# Designing an antibody Fv against a colicin E3/pyocin S6 family cytotoxin

Target, a cytotoxin from Actinomycetes (possibly a single domain): MVWSPIPEDCFLRNLRQIYKYGERRWVSEDGKRIYTWDGEHGGEVEVYDKRGRHLGVVHPFSRALIKPAVRGRSIDV

Starting Fv: VH: EVKLQESGPSLVKPSQTLSLTCSVTGDVDPEDPYSWIRQFPGNRLEYMGFVQEGGYAHYNPSLKSRISITRDTSKNQYYLDLNSVTTEDTAVYYCANTDGEYWGQGTTVTVSS VL: DIELTQSPATLSVTPGNSVSISCRASQSVQYSGTVNMLFWYQQKSHESPRLLIKYANQLESGIPSRFSGSGSGTDFTLSINSVETEDLAVYFCQQSDRPPVTFGGGTKLEIK

Folding the sequences together gives this model.
């Protein structure tokens, strides 16, 4: 499995990065969204709400929602 | 539901700066990126660029030395500045959310002496 | 830049017949092997573009089911089954997989 790096044009590169529970995360300006980068399978930007509930996968350039939320998927906040 | 409205001058002289405003009303998500697109005579569409939260913008390279796209989140307004215009910049200018779900009505800008 | 080539440039159809419009990308617009960042718009005279199809094949809410999209990677098709007179418009494809976002040159659908 090849781990994909964050693309040069990825919107995450312009967001505030934090580190929490041993994981790199990015936070939206209004604090309502948490993003993570999953380098597996060509690279995916996972989106969570401020309570850690999964909201889906977004495109790294356009931010368009490309996969819907997965039921029960969350991260610790 | 979101509504978009372009405003600004309809006539601009060559070498001047074209400045347009997109006003967004309704159930606005401040994280949504917004785009400027123009349509030339003959129907050709050109994506000019978009601005995302935090004010970061992405521009079409064909325009990058002349274009600025900015936002005022408190007013839900998005701005296009295009410097040093020529008659080739005559077009209908649209704003839209980047997903393309909502478009303004468009504003016709003519660049002429 | 990813160039999108549409064909044909113009077509004429009798209402009730079906048509297909092609969009070919100069390189793949499929993100990570799974999602095609390819969109179809309809633009009627004196109107803004209207989103018809998202992600190559997902019908936008409120769009009649006679519209459909297919294809993957570099080759895409917009299909209109049983064309109606109100479908008179120019149709555009657009990609957003790689900057800059680009549009196809358009296909004008005329009603006989």
């Amino acid at each position: 499995m090849v781990w994909s790096p964050i693309p040069e044009d990825c919107f995450l590169r312009n967001l505030r990065q934090i580190y929490k529970y041993g994981e790199r995360r990015w936070v939206s300006e209004d604090g309502k969204r948490i993003y993570t980068w999953d380098g597996e399978h060509g690279g995916e930007v996972e989106v969570y709400d401020k309570r850690g509930r999964h909201l889906g996968v977004v495109h790294p350039f356009s931010r368009a929602l490309i996969k819907p939320a997965v039921r029960g998927r969350s991260i610790d906040v | 539901e979101v509504k978009l409205q372009e405003s600004g001058p309809s006539l601009v002289k060559p070498s001047q700066t074209l400045s347009l405003t997109c006003s967004v009303t309704g159930d606005v998500d401040p994280e949504d990126p917004y785009s400027w697109i123009r349509q030339f005579p003959g129907n050709r569409l050109e994506y000019m660029g978009f601005v995302q939260e935090g004010g970061y913008a992405h521009y079409n390279p064909s325009l990058k030395s002349r274009i600025s796209i900015t936002r005022d989140t408190s007013k839900n307004q998005y701005y296009l500045d295009l410097n040093s215009v020529t008659t080739e910049d005559t077009a209908v200018y649209y704003c839209a959310n980047t997903d393309g779900e909502y478009w303004g009505q468009g504003t016709t800008v003519t660049v002429s002496s | 830049d990813i160039e999108l080539t549409q064909s044909p440039a113009t077509l004429s159809v009798t209402p009730g017949n079906s048509v297909s419009i092609s969009c070919r990308a100069s390189q793949s617009v499929q993100y990570s092997g799974t999602v095609n960042m390819l969109f179809w718009y309809q633009q009627k005279s004196h109107e803004s573009p209207r989103l018809l199809i998202k992600y190559a094949n997902q019908l936008e809410s409120g769009i009649p089911s006679r519209f459909s999209g297919s294809g993957s990677g570099t080759d895409f098709t917009l299909s209109i089954n049983s064309v109606e007179t109100e479908d008179l418009a120019v149709y555009f494809c657009q990609q957003s997989d790689r900057p800059p976002v680009t549009f196809g040159g358009g296909t004008k659908l005329e009603i006989k």

The site consists mostly of target loops, including the stretch from His59 to Lys67 and the segments around Glu29 and Gly42, with Phe11 and Asn14 contributed by helix. Binding outcomes here are deduced from predicted structures, and none comes from experiment.

Binder residues are marked HC (heavy chain) or LC (light chain), and unmarked residues belong to the target. Numbering is sequential along each chain. Each trial modifies the reference, the best design so far, and is compared with it.

## LC CDR2, HC CDR2 and LC CDR3

What does LC p.Tyr55Trp do? Predicted affinity decreases. The tyrosine hydrogen-bonds to the backbone of Leu65, and tryptophan, bulkier and without a hydroxyl, probably cannot reproduce that bond. The variant has no reliably modelled pose, so its contacts are unknown.

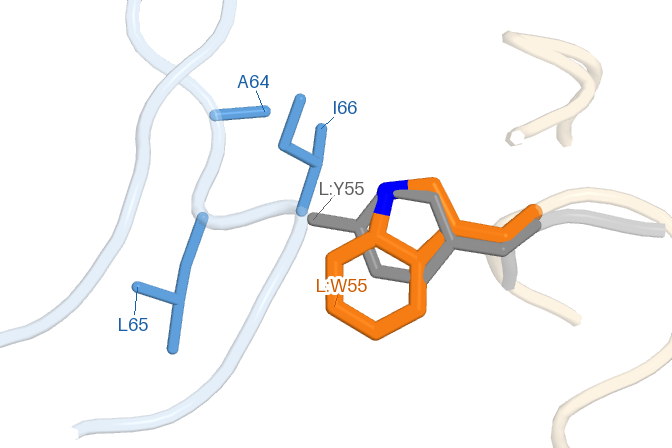
LC p.Tyr55Trp beside Ala64, Leu65 and Ile66, with the old side chain gray, the new one orange and target residues blue. Dashes in these pictures mark polar contacts in a single prediction; the description keeps to bonds found in a majority of the models.

How does HC p.Gln52Arg + HC p.Tyr56Lys + LC p.Asp97Leu fare? It is expected to be a much weaker binder. In the reference, HC Gln52 rests against Phe11, HC Tyr56 meets Asn14, and LC Asp97 hydrogen-bonds to His59. A leucine side chain cannot make that bond, but the new pose is uncertain and the effects are inseparable.

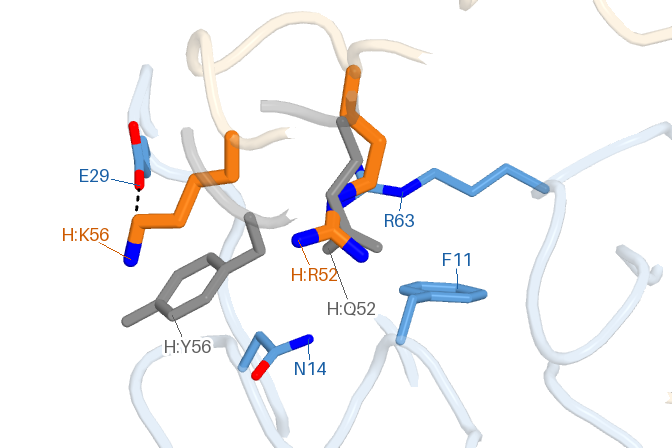
HC p.Gln52Arg + HC p.Tyr56Lys with Phe11, Asn14, Glu29 and Arg63.

What follows from HC p.Glu53Asp + HC p.Gly54His + LC p.Pro99Leu? Predicted affinity is far lower. HC Glu53 forms a salt bridge with Arg63, the HC Gly54 backbone hydrogen-bonds to Glu29, and LC Pro99 lies against Asp9 and Phe61. A shorter acid or added bulk could disturb these contacts, though no dependable pose shows how.

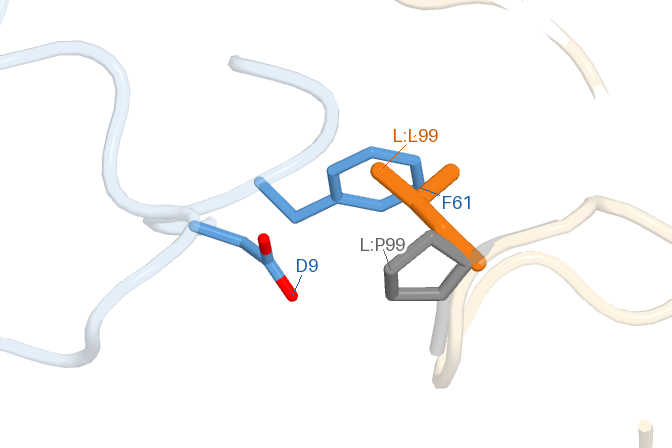
LC p.Pro99Leu laid onto the reference pose, near Asp9 and Phe61.

What about HC p.Tyr56Thr + LC p.Thr34Ile + LC p.Pro99Phe? The set is predicted to be strongly deleterious. It changes the tyrosine at Asn14, a threonine that grazes Lys67, and the proline at Asp9 and Phe61. Phenylalanine may fit the proline's place poorly, but it is not tested alone and the complex is uncertain.

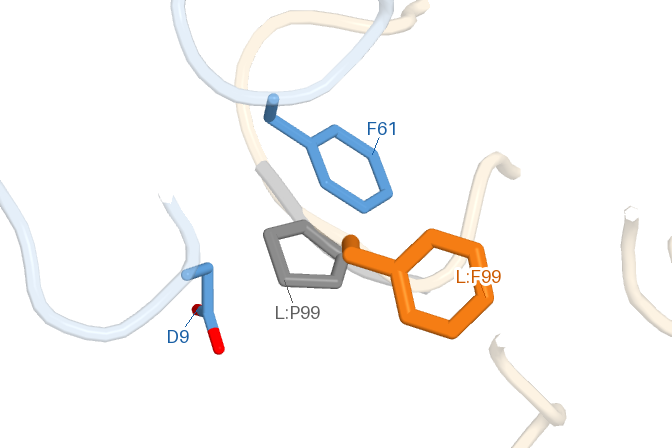
LC p.Pro99Phe superimposed on the reference pose, with Asp9 and Phe61.

What happens with HC p.Tyr56Gly? It is predicted to be neutral, and the reference stays. Contact with Asn14 nearly disappears, while HC Gln52 gains a hydrogen bond to the Phe11 backbone. Either the ring contributes little or the new bond offsets its loss.

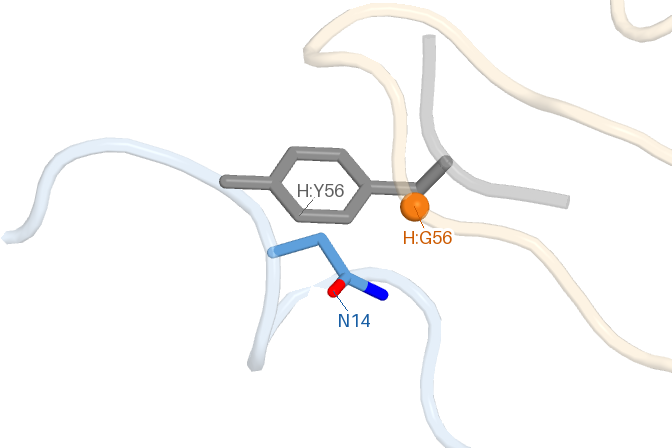
HC p.Tyr56Gly next to Asn14.

## Around target His59 and Phe61

How does LC p.Met37Arg affect binding? Predicted affinity decreases sharply. Methionine offers His59 a flexible, uncharged surface. Arginine is longer and its charge is costly to bury, which may explain why the variant cannot be placed with confidence.

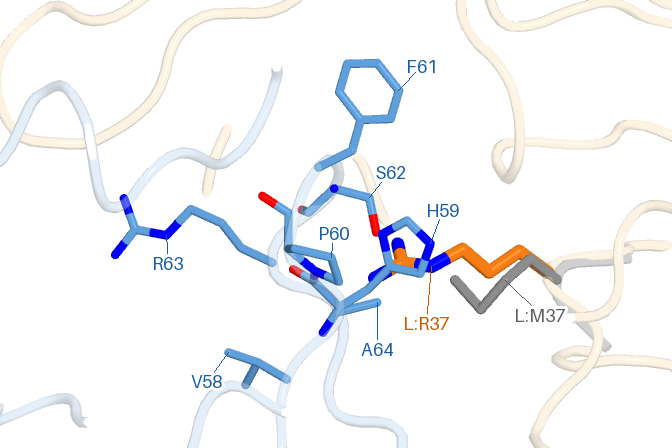
LC p.Met37Arg laid onto the reference pose, alongside Val58 through Ala64.

What is the effect of LC p.Tyr31Leu? The variant is expected to be a much weaker binder. This CDR1 tyrosine hydrogen-bonds to the Gly43 backbone and nestles against His59, Pro60 and Ile66. Losing its hydroxyl and flat ring probably weakens both roles, although the new contacts cannot be established.

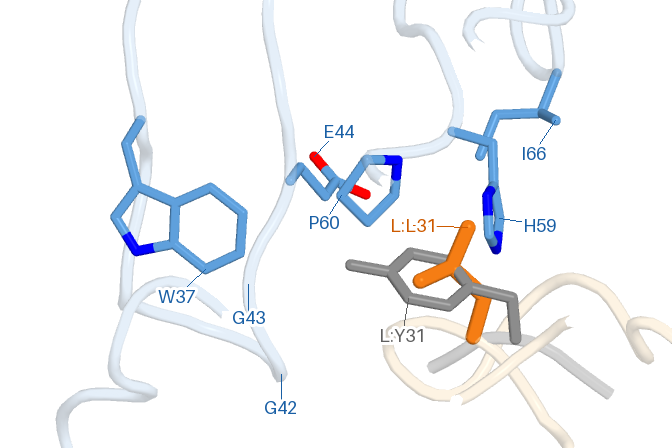
LC p.Tyr31Leu among Gly43, His59, Pro60 and Ile66.

Does LC p.Asp97Glu make a difference? Predicted affinity is lower. Glutamate keeps the charge but adds a methylene group, and no trustworthy pose emerges. The aspartate's hydrogen bond to His59 may depend on its exact reach.

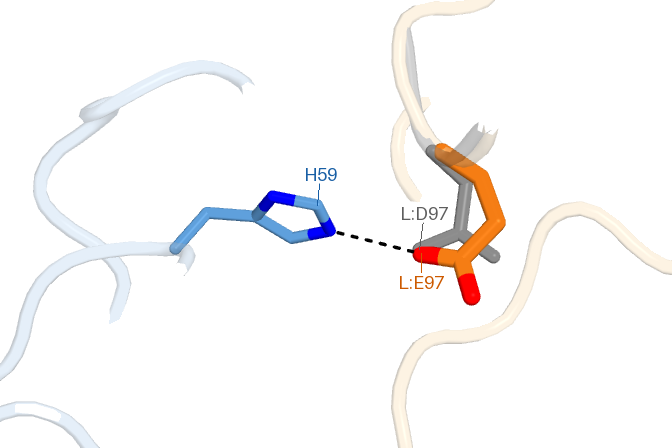
LC p.Asp97Glu beside His59.

How does HC p.Gly54Glu + HC p.Tyr56His + LC p.Tyr31Ala compare? It is predicted to be deleterious. The HC substitutions alter the residues facing Glu29 and Asn14, while alanine removes the ring that meets His59, Pro60 and Ile66. With the pose unresolved, the loss cannot be assigned to any one change.

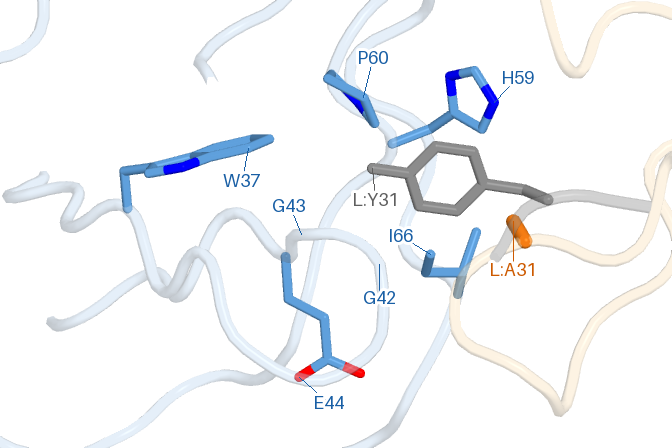
LC p.Tyr31Ala with Gly43, His59, Pro60 and Ile66.

What comes of HC p.Pro30Trp + HC p.Phe50Thr + LC p.Arg98Pro? Predicted affinity decreases. HC Phe50 sits against Phe61, whereas HC Pro30 and LC Arg98 only brush Asp30 and Phe61, respectively. Lost aromatic contact or loops reshaped by the proline changes could be responsible, but the modelled complex is too uncertain to tell.

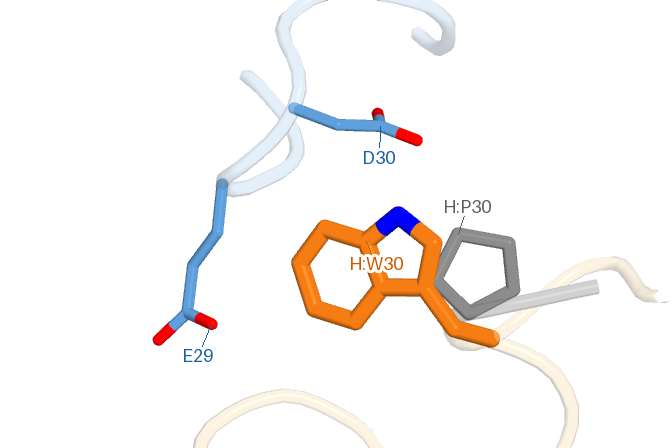
HC p.Pro30Trp near Glu29 and Asp30.

And LC p.Asp97Gly? Predicted affinity is much lower. Glycine removes the side chain that bonds to His59 and may loosen CDR3, and the variant has no reliable placement. Together with the glutamate result, this suggests that the position suits a short hydrogen-bonding acid.

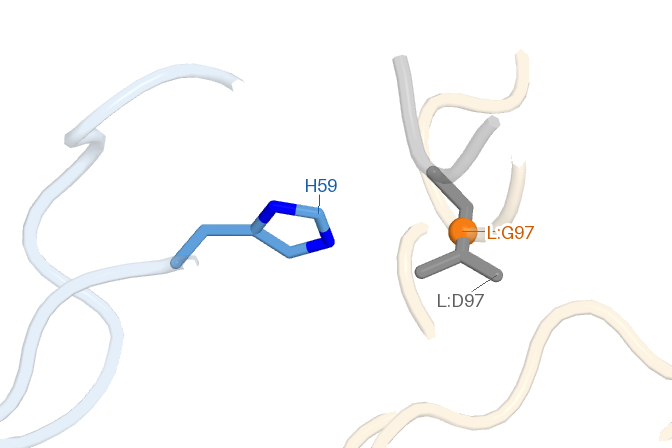
LC p.Asp97Gly next to His59.

## The HC loops facing target Asn14, Glu29 and Arg63

What does HC p.Gly54Asp do? It is predicted to be strongly deleterious. The glycine's backbone hydrogen-bonds to Glu29, so an added side chain may crowd the turn, and an acidic one may also repel that glutamate. No convincing pose is available to confirm either idea.

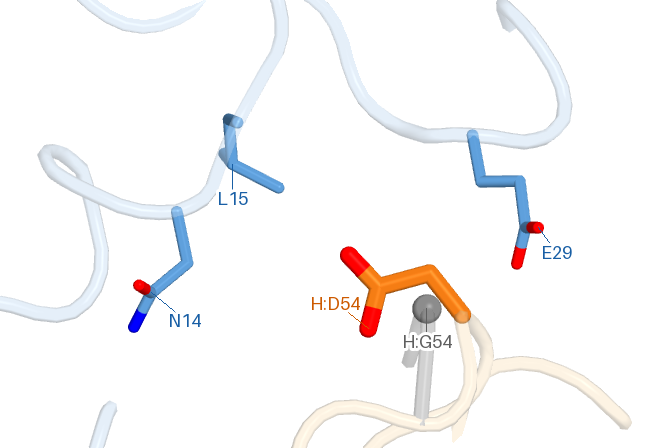
HC p.Gly54Asp overlaid on the reference pose, with Asn14, Leu15 and Glu29.

How does HC p.Tyr56Ile fare? It is expected to be a weaker binder. Lost contact with Asn14 is an unlikely explanation by itself, since glycine is tolerated here. Isoleucine's branching close to the backbone may suit the loop poorly, though its placement is uncertain.

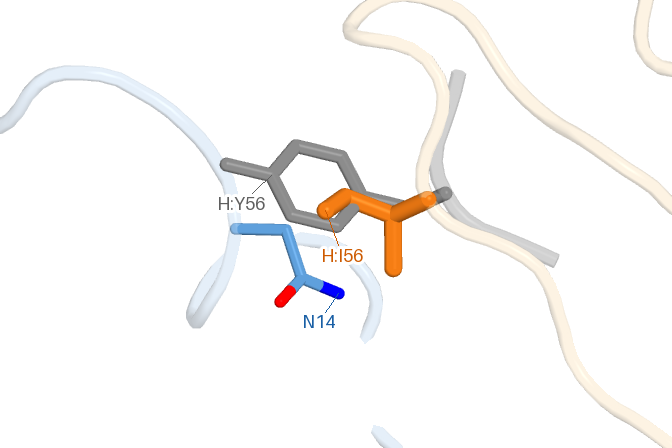
HC p.Tyr56Ile beside Asn14.

What happens with HC p.Pro33Leu? Predicted affinity increases, and this variant becomes the reference. The CDR1 proline only grazes Ser62, whereas leucine reaches Arg63, whose long side chain offers nonpolar surface. Elsewhere, HC Gln52 gains a hydrogen bond to Asn14 and HC Glu31 loses one to Ser28. The added packing plausibly contributes to the gain.

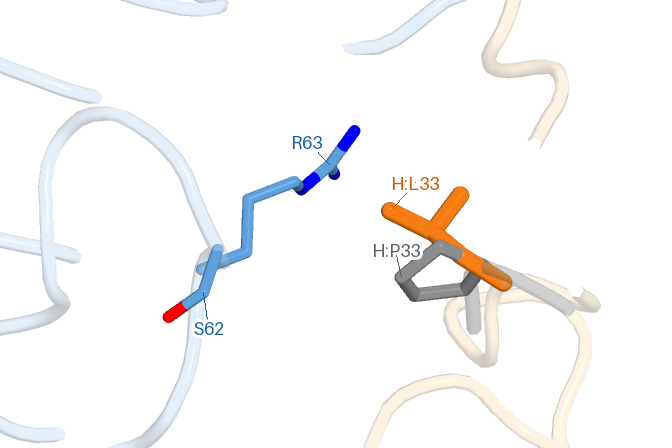
HC p.Pro33Leu with Ser62 and Arg63.

## The CDR3 loops and their neighbours

What is the effect of LC p.Pro99Val? Predicted affinity decreases steeply. Proline fits against Asp9 and Phe61, and valine, though similar in size and also nonpolar, yields no dependable pose. The ring's shape or its restraint on the backbone therefore seems to matter.

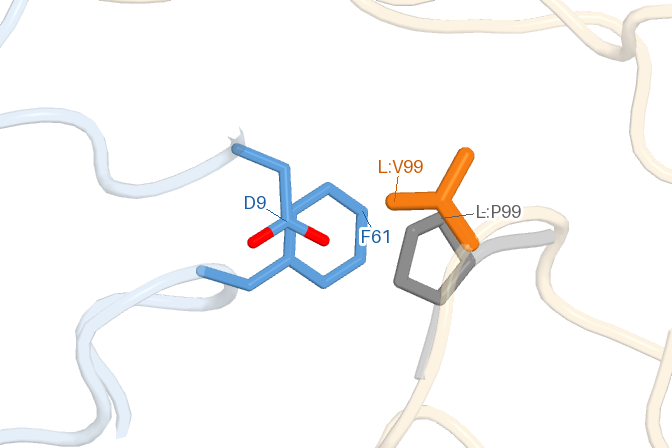
LC p.Pro99Val near Asp9 and Phe61.

What about LC p.Ser96Ile? It is predicted to be beneficial and joins HC Leu33 in the reference. Serine and isoleucine both make only marginal contact with His59, Phe61 and Ser62, so the contacts do not explain the gain.

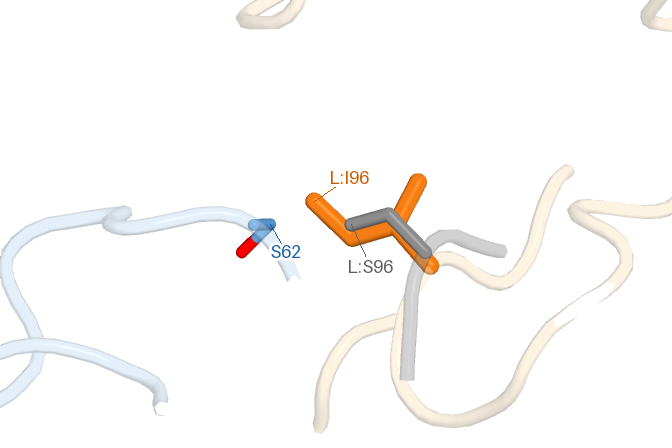
LC p.Ser96Ile beside Ser62.

How does HC p.Gln52Leu + HC p.Asp99Thr + LC p.Ser32Tyr compare? Predicted affinity is higher, and all three are carried forward. HC Leu52 stays against Phe11 but gives up glutamine's hydrogen bonds to Asn14 and the backbones of Asp9 and Phe61. HC Thr99 settles against Ala64, which the aspartate scarcely reaches. LC Tyr32 lies on Gly42, replacing serine's bond to the His41 backbone, and HC Glu53 loses its bond to the Glu29 backbone. Better packing may outweigh the lost bonds, but no single substitution can be credited.

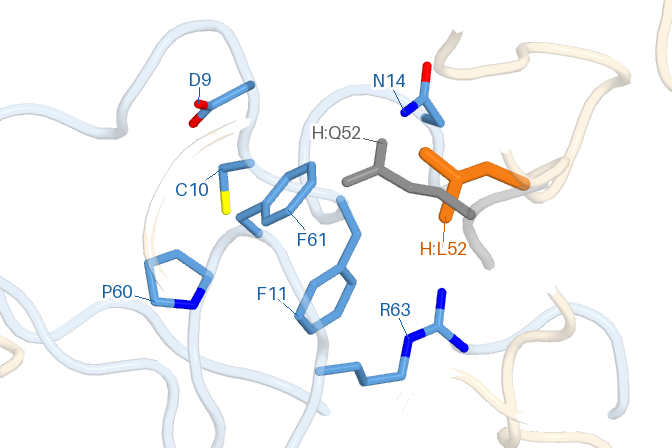
HC p.Gln52Leu among Asp9, Phe11, Asn14 and Phe61.

What follows from HC p.Leu33Val + HC p.His58Arg + LC p.Pro99Gln? The variant is expected to be a weaker binder and is not kept. HC Val33 still meets Arg63, and HC Arg58 keeps the Phe61 contact while adding a salt bridge to Asp9 and a hydrogen bond to its backbone. HC Leu52 now reaches Arg63, and new hydrogen bonds link HC Gly54 to Asn14 and HC Tyr56 to Asp9. However, LC Gln99 retains only Phe61, and LC Ile96 loses packing against Ser62. Removing the proline may outweigh the added contacts, as LC p.Pro99Val suggests, though this trial does not isolate it.

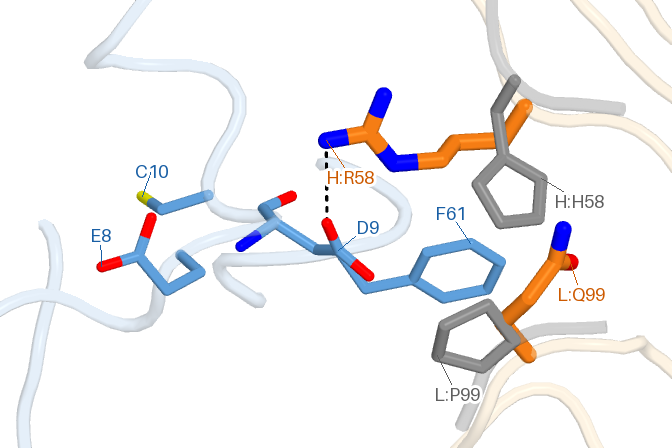
HC p.His58Arg + LC p.Pro99Gln with Glu8, Asp9, Cys10 and Phe61.

## The whole interface

The best design overall: VH: EVKLQESGPSLVKPSQTLSLTCSVTGDVDPEDLYSWIRQFPGNRLEYMGFVLEGGYAHYNPSLKSRISITRDTSKNQYYLDLNSVTTEDTAVYYCANTTGEYWGQGTTVTVSS VL: DIELTQSPATLSVTPGNSVSISCRASQSVQYYGTVNMLFWYQQKSHESPRLLIKYANQLESGIPSRFSGSGSGTDFTLSINSVETEDLAVYFCQQIDRPPVTFGGGTKLEIK

It carries HC p.Pro33Leu + HC p.Gln52Leu + HC p.Asp99Thr + LC p.Ser32Tyr + LC p.Ser96Ile. Its interface is modelled with confidence, and its predicted affinity is far higher than that of the starting Fv.

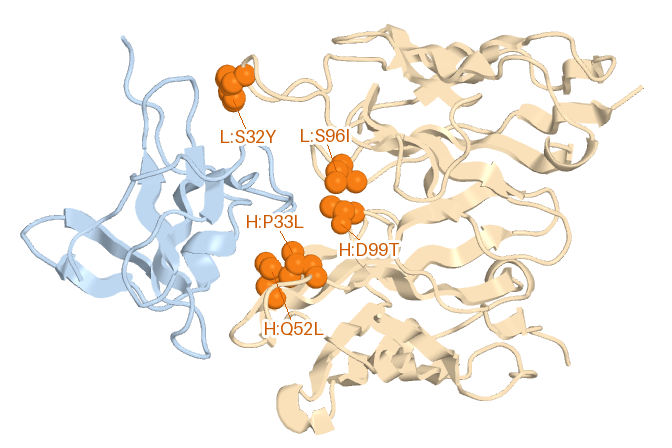
The final complex, with the target pale blue, the binder pale orange and side chains that differ from the start as orange spheres.

The predictions favor a closely fitted LC surface around His59 and Phe61: a hydroxyl-bearing ring at LC Tyr31, an uncharged chain at LC Met37, a short acid at LC Asp97 and a rigid ring at LC Pro99. They also favor keeping LC Tyr55 at the Leu65 backbone and HC Gly54 beside Glu29. HC Phe50 against Phe61 and the HC Glu53 salt bridge to Arg63 persist, although neither is tested alone.

Predicted gains come with nonpolar side chains at HC Leu33 and LC Ile96, and with HC Leu52, HC Thr99 and LC Tyr32 as a group. The changes to avoid, on these predictions, are arginine in place of LC Met37, an acid in place of HC Gly54, isoleucine in place of HC Tyr56, and even conservative replacements of LC Asp97 or LC Pro99. At this site, fit appears to matter more than additional polar bonds.